# Side-chain replacements in a nanobody against a Coemansia ACB domain

The target was an ACB domain-containing protein from Coemansia, and the binder was a nanobody, numbered here sequentially rather than by an antibody scheme. All structures are models, and every verdict on binding comes from computed interface scores rather than experiment.

Target sequence: MSFVITNEELKSLHADNPANEVKVAIETAATSDDDGSKQALLAKFLAASKEVTTLTKTPSNDVKLTLYALYKQGLGATPTKPGMLDFVGKKKYEAWEGKKNLKTDEAQQQYIDQVEELKKAEKI

Starting design: EVQLVESGGGVVQPGGSLRLSCVASRIDVRLTDIAWYRQTPGNQRDWLATIDPRFLIFYADSVKGRFTVSRDNAKNTVYLQMNSLRPEDTALYYCRDSGSGYWGQGTLVTVSS

Modelled complex:
Amino acid sequence: MSFVITNEELKSLHADNPANEVKVAIETAATSDDDGSKQALLAKFLAASKEVTTLTKTPSNDVKLTLYALYKQGLGATPTKPGMLDFVGKKKYEAWEGKKNLKTDEAQQQYIDQVEELKKAEKI
Amino acid sequence: EVQLVESGGGVVQPGGSLRLSCVASRIDVRLTDIAWYRQTPGNQRDWLATIDPRFLIFYADSVKGRFTVSRDNAKNTVYLQMNSLRPEDTALYYCRDSGSGYWGQGTLVTVSS
Repeated sequence: MSFVITNEELKSLHADNPANEVKVAIETAATSDDDGSKQALLAKFLAASKEVTTLTKTPSNDVKLTLYALYKQGLGATPTKPGMLDFVGKKKYEAWEGKKNLKTDEAQQQYIDQVEELKKAEKI
Repeated sequence: EVQLVESGGGVVQPGGSLRLSCVASRIDVRLTDIAWYRQTPGNQRDWLATIDPRFLIFYADSVKGRFTVSRDNAKNTVYLQMNSLRPEDTALYYCRDSGSGYWGQGTLVTVSS
């Protein structure tokens, strides 16, 4: 039987971000979530990843790379090494290496916190 | 296979503007890094900018403040808006899908009086 996303908020967030690794993260949270707290945190995390796309002030490259690393770690993804010509991919991979020991929920919470800091900066 | 088609190149005077388009097929631009490069004869392709699936955008110092990348998910298209163009911006412009490594065919931009 195929996995069907029944949480309405997660369903909407997946429609916005249809990557397979997002679907897998939702499946994982739903399968192992006795009290709903994993799905609730994941929903906040995915909502933050949507909100970041609407910001108009450009963060520093270091903050962008931190967001990427926390995002991939928060999805439980296993990034592949970039190709020879992929300059940004090399920097992204290096940043993720610095975060690879974070647990999934820790990375999700740190990502949420970073996006909240950026939203505060937008309100100047 | 992945296919990328650049368009929007042309001849423009210094100080002018052009918008390049990169239309993707058989890959979803929401799911991969799309990057812009340019190349002059006899030189390697120079990286200009990259847009990430979550709209993290990176620019080379040489174009920061003059060039802007955007993406239209419904059209599966990435744009490069080029402002304040200079003669040294004359080049063949390519987009590249970082996930597959495929390049487009390029679109020529000529900036001259």

The starting nanobody leaned mainly on CDR2. Its R54 lay against target N17, S49 and Y71 and hydrogen-bonded to the S49 backbone. Binder F55 touched target T53, while L56 and F58 covered the helix carrying target K64, whose hydrogen-bond partner was the I57 backbone.

Binder D33 and D52 both formed salt bridges with target K92. In CDR1, R30 and L31 rested on the target's P18–A19 loop, while framework Y37 and W47 met target L85, F87 and V88. Each trial began from the parent sequence, meaning the best design up to that point.

## Trial 1

The CDR2 replacements R54G, L56V and I57F were far inferior by the score. No reliable binding mode emerged. Glycine removed the long side chain that had reached target N17, S49 and Y71, and valine shortened the one beside K64, so lost surface contact is a plausible cause.

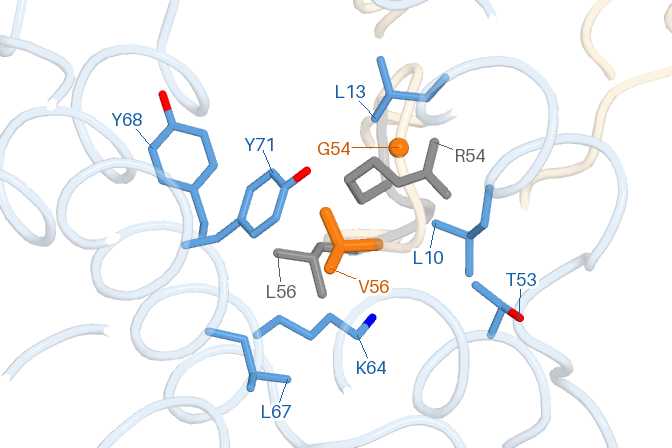
R54G and L56V near target K64, L67, Y68 and Y71, with old side chains gray, new ones orange and target residues blue. Throughout, dashed lines are the polar contacts of just the one model drawn; the text counts only contacts that most of the models share.

## Trial 2

With R30W and F55Y, the design was much inferior to the parent sequence and could not be placed with confidence. The original residues had rested on target P18 and T53. Extra aromatic bulk may have fitted poorly at either site.

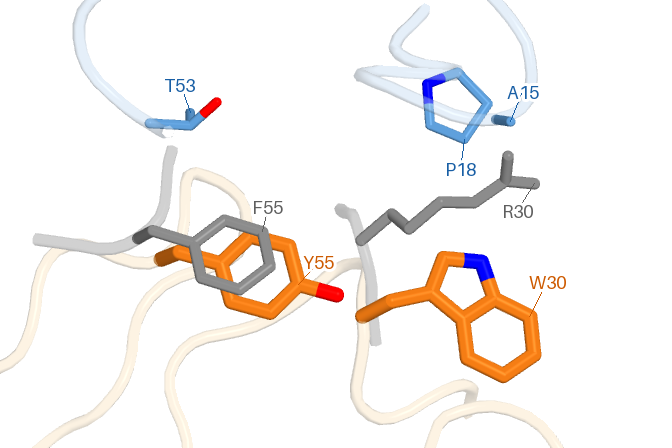
R30W and F55Y with target A15, P18 and T53.

## Trial 3

F58Y in CDR2 and R96K in CDR3 gave a markedly inferior score. The tyrosine kept phenylalanine's contacts with target K64, L65 and V88 and added K92. Lysine, like arginine, only grazed the loop around target L85, and binder L56 left target Y68. These modest shifts do not explain so large a drop.

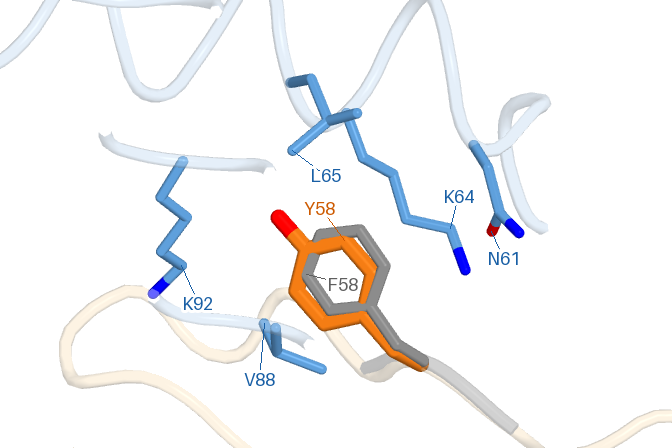
F58Y among target K64, L65, V88 and K92.

## Trial 4

R30L, L31M and D52Y together proved far inferior. The model found no dependable pose. Besides altering both CDR1 residues on target P18, the set removed a carboxylate paired with target K92, a charge that tyrosine cannot supply.

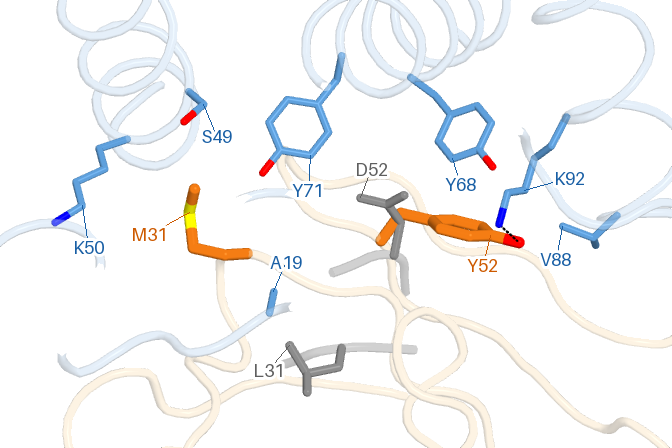
D52Y and L31M near target A19, Y68 and K92.

## Trial 5

The score for R30P with F55H was inferior by a wide margin. Neither new residue held a steady contact, whereas their predecessors had touched target P18 and T53. Binder L31 also lost target A19, and L56 lost L67. Proline may have distorted CDR1, and histidine may have been too polar for its site.

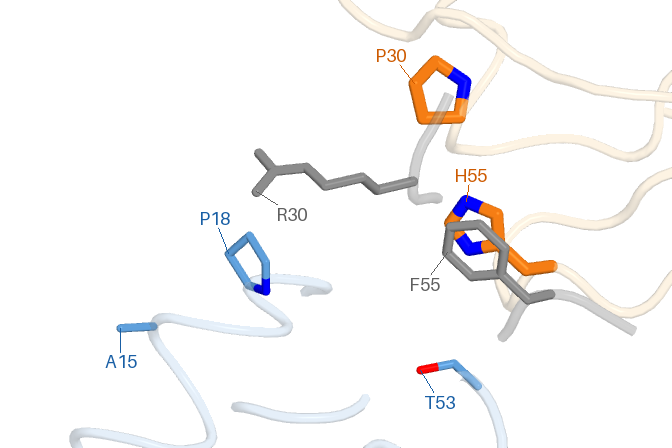
R30P and F55H with target A15, P18 and T53.

## Trial 6

Pairing R54G with I57V left the design far inferior. Its position on the target became uncertain. Binder residue 57 had bonded to target K64 through its backbone, which valine retains, so the missing arginine is the likelier cause.

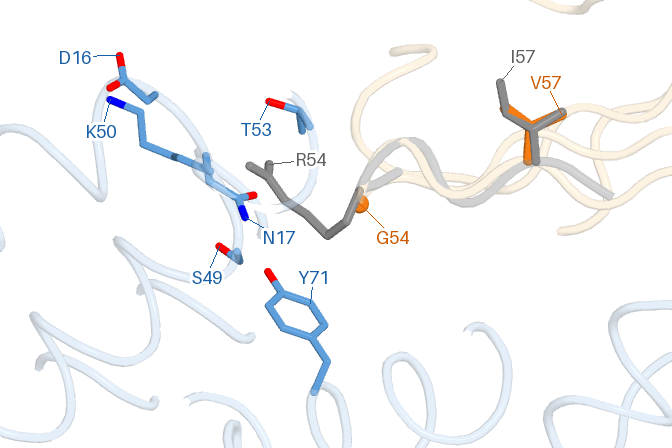
R54G and I57V, with target N17, S49 and Y71.

## Trial 7

R54I, F55G and L56M, consecutive in CDR2, were greatly inferior by the score. Isoleucine still reached target Y71 but gave up N17 and S49, including the hydrogen bond. Glycine scarcely met target T53, and methionine traded L67 and Y68 for V52 while keeping K64. A hydrophobic residue at 54 apparently did only part of arginine's job.

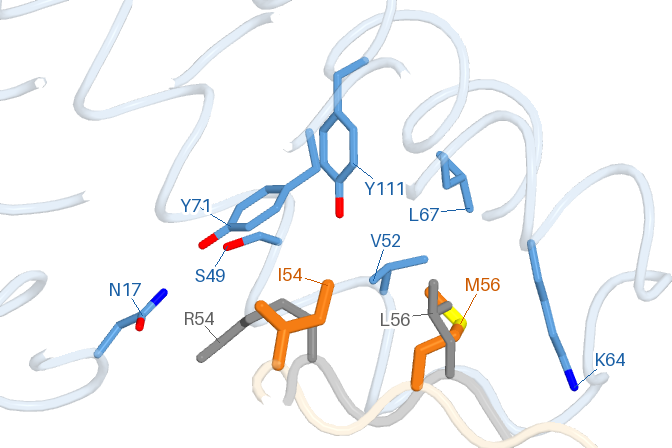
R54I and L56M near target S49, V52, K64 and Y71.

## Trial 8

A far inferior design came from D52N, R54H and R96K. No trustworthy complex was predicted. Asparagine has aspartate's shape without the charge that paired with target K92, and histidine lacks the reach arginine had toward S49 and Y71. Either could have mattered.

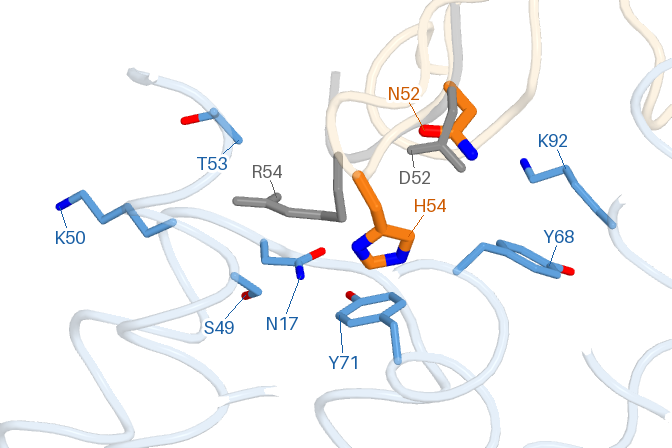
R54H and D52N, overlaid on the parent pose, near target S49, Y71 and K92.

## Trial 9

T50Q, F58Y and S98Q scored as much inferior. The glutamines actually added contact with target D86: Q50 hydrogen-bonded to it while staying on V88, and Q98 lay against it. However, binder Y58 lost target K64 and L65, and L56 lost L67 and Y68. CDR2's retreat from that helix probably outweighed the gains.

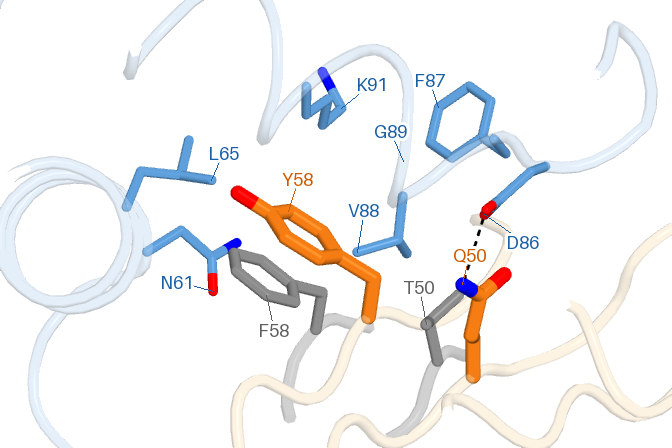
F58Y and T50Q near target L65, D86 and V88.

## Trial 10

F55L with S98N was superior by the score and became the parent sequence. Leucine preserved the contact with target T53. In CDR3, serine had hardly reached target D86, but the longer asparagine lay against it and donated a hydrogen bond. Binder R96 also gained a hydrogen bond to the target M84 backbone, although L56 lost target Y68. Firmer CDR3 anchoring is the likely benefit, but leucine may have contributed too.

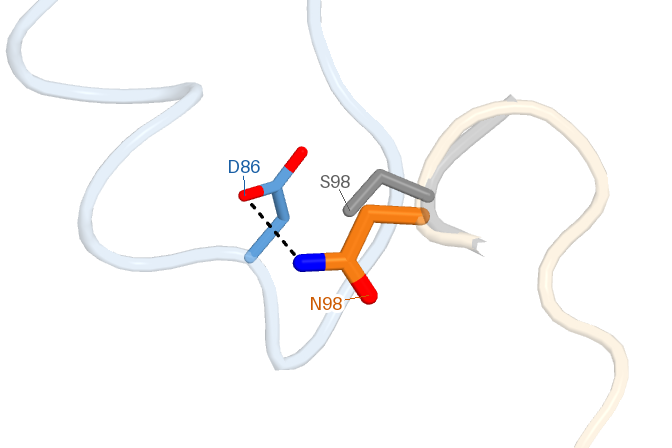
S98N beside target D86.

## Trial 11

Against the new parent sequence, L31A with N98G was far inferior. Alanine kept target A19 but no longer reached P18. Glycine lost the hold on target D86, and the bond from binder R96 to target M84 disappeared as well, suggesting that these CDR3 contacts support each other.

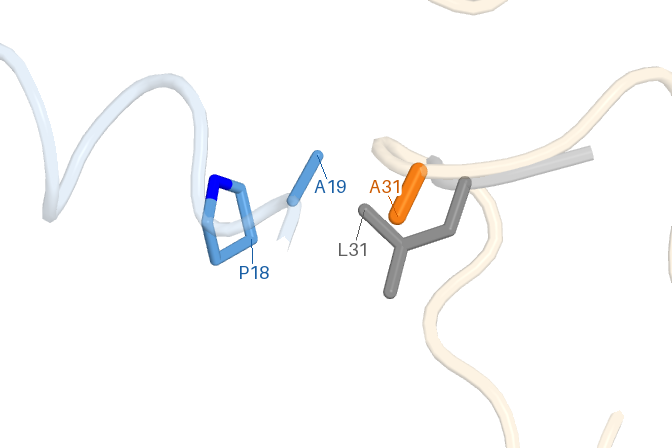
L31A beside target P18 and A19.

## Trial 12

R30I, L31T and F58I made the score sharply inferior. The nanobody had no convincing placement. All three introduced β-branched side chains, two at the target's P18 loop and one where a flat ring had spanned target N61, K64, L65 and V88. Isoleucine probably could not cover that breadth.

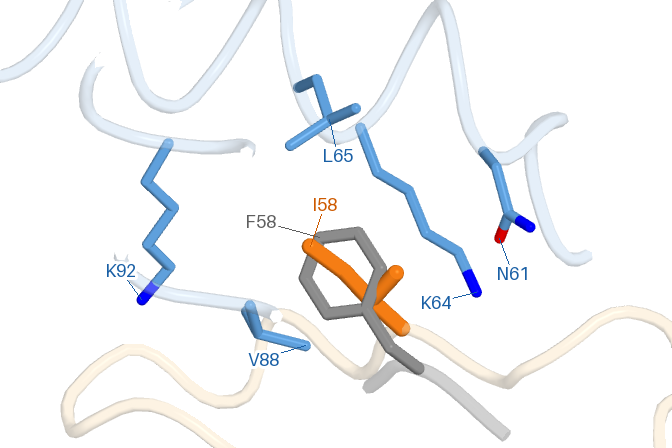
F58I among target N61, K64, L65 and V88.

## Trial 13

The combination of L31I, L56M and N98H was superior and took over as the parent sequence. Isoleucine retained target P18 and A19, and flexible methionine exchanged target L67 for V52 while staying on K64. Histidine preserved both the packing and the hydrogen bond with target D86.

Binder D33 also no longer sat close to D86, which may have eased repulsion between the two carboxylates. The credit cannot be divided among the replacements.

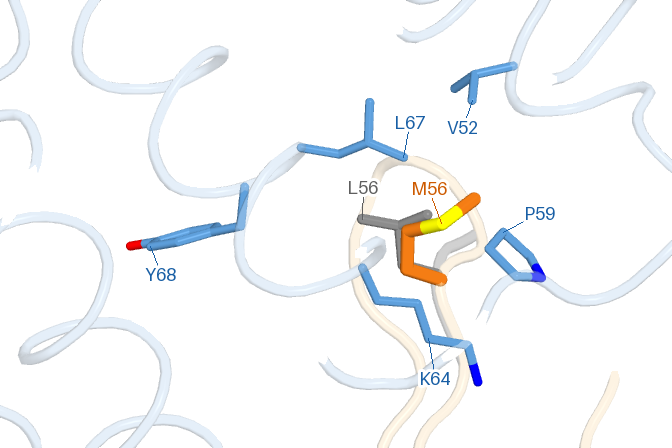
L56M near target V52, K64 and L67.

## Trial 14

T50Q, R54G and F58Y were far inferior to this parent sequence. The prediction gave no credible pose. Binder R54, which now also touched target T53, again lost its side chain, while both T50 and F58 were enlarged where they met target V88. Lost contact and crowding may both have played a part.

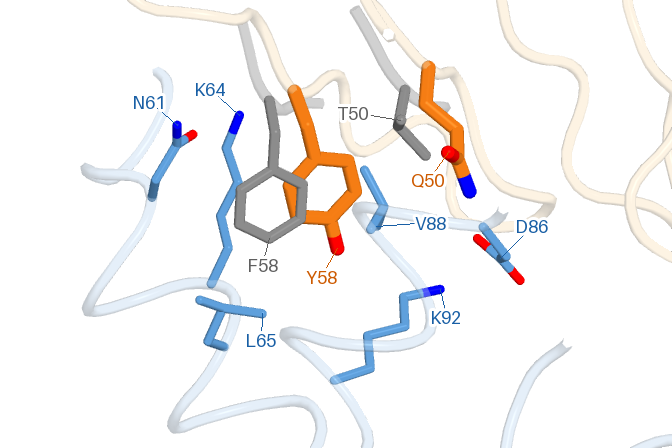
F58Y and T50Q near target K64, D86 and V88.

## Trial 15

By the score, R30M, I31Y and F58Q were heavily inferior. Their binding geometry was unresolved. Glutamine put a polar amide where phenylalanine had covered target L65 and V88, and tyrosine may have been too large beside target P18 and A19.

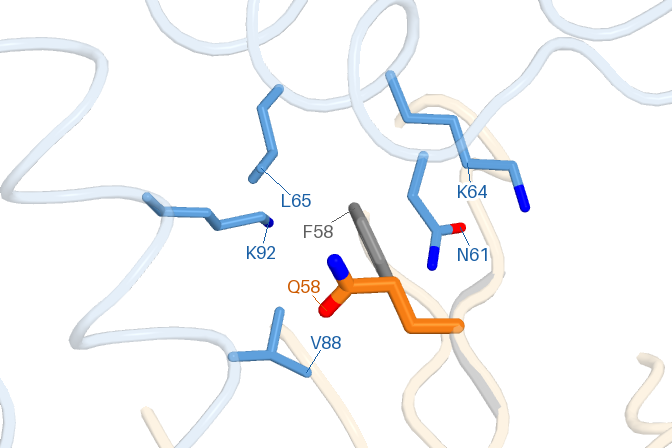
F58Q, overlaid on the parent pose, among target K64, L65 and V88.

## Trial 16

Introducing D52F and I57V produced a far inferior score. Again no pose could be trusted. Phenylalanine cannot form aspartate's salt bridge with target K92, which seems a more serious change than trimming a residue that bonded through its backbone.

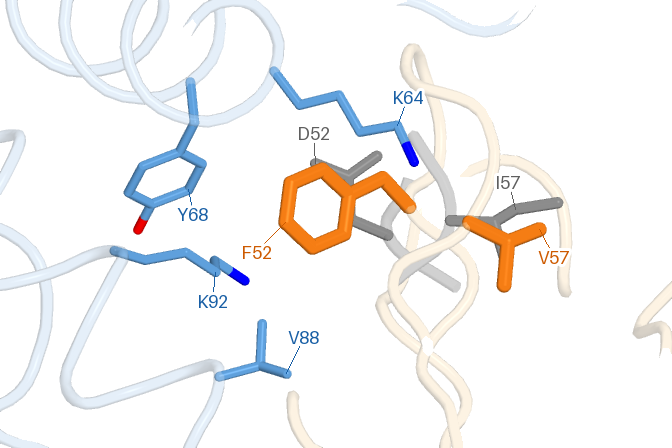
D52F and I57V near target K64, Y68 and K92.

## Trial 17

I57L with R96S was inferior, though less drastically. Leucine maintained the backbone hydrogen bond to target K64. Serine, much shorter than arginine, lost the bond to the target M84 backbone and made no lasting contact, which probably accounts for the decline.

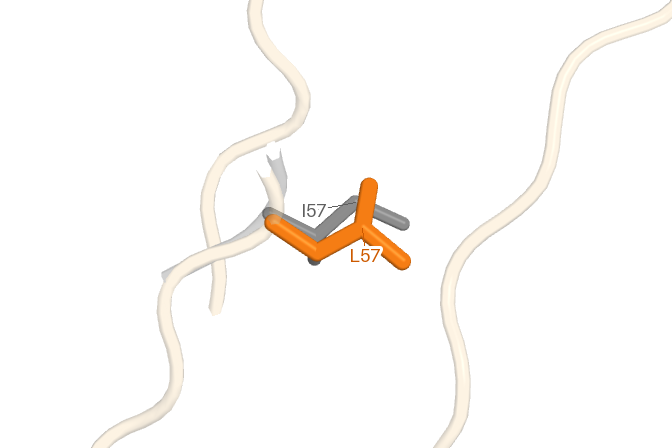
I57L, with no target residue close enough to be drawn.

## The best design

The design from trial 13 was the best overall, carrying L31I, F55L, L56M and S98H relative to the start. It was far superior to the starting design by the score, and its interface was predicted with confidence.

Final sequence: EVQLVESGGGVVQPGGSLRLSCVASRIDVRITDIAWYRQTPGNQRDWLATIDPRLMIFYADSVKGRFTVSRDNAKNTVYLQMNSLRPEDTALYYCRDHGSGYWGQGTLVTVSS

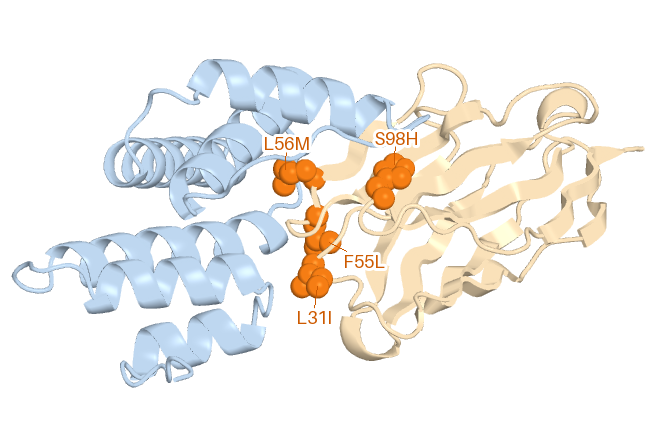
The whole final complex, with the target pale blue, the binder pale orange and side chains that differ from the start as orange spheres.

## What this target wants

The predictions favored a binder anchored through CDR2: a long R54 against target S49 and Y71, an acidic D52 joining D33 at target K92, and an aromatic F58 across target L65 and V88. Framework Y37, W47 and W103, never varied, supported the target's L85–V88 stretch.

In CDR3, they favored R96 reaching the target M84 backbone and a residue at 98, asparagine or histidine, that hydrogen-bonded to target D86. Medium-sized hydrophobic side chains suited binder positions 31, 55 and 56.

The changes to avoid, on these predictions, are removing the charge at 52, shortening 54 or 96, placing glycine at 55 or 98, and replacing R30 or F58, even with tyrosine at 58. Every trial changed several residues, so these preferences remain inferences from combinations.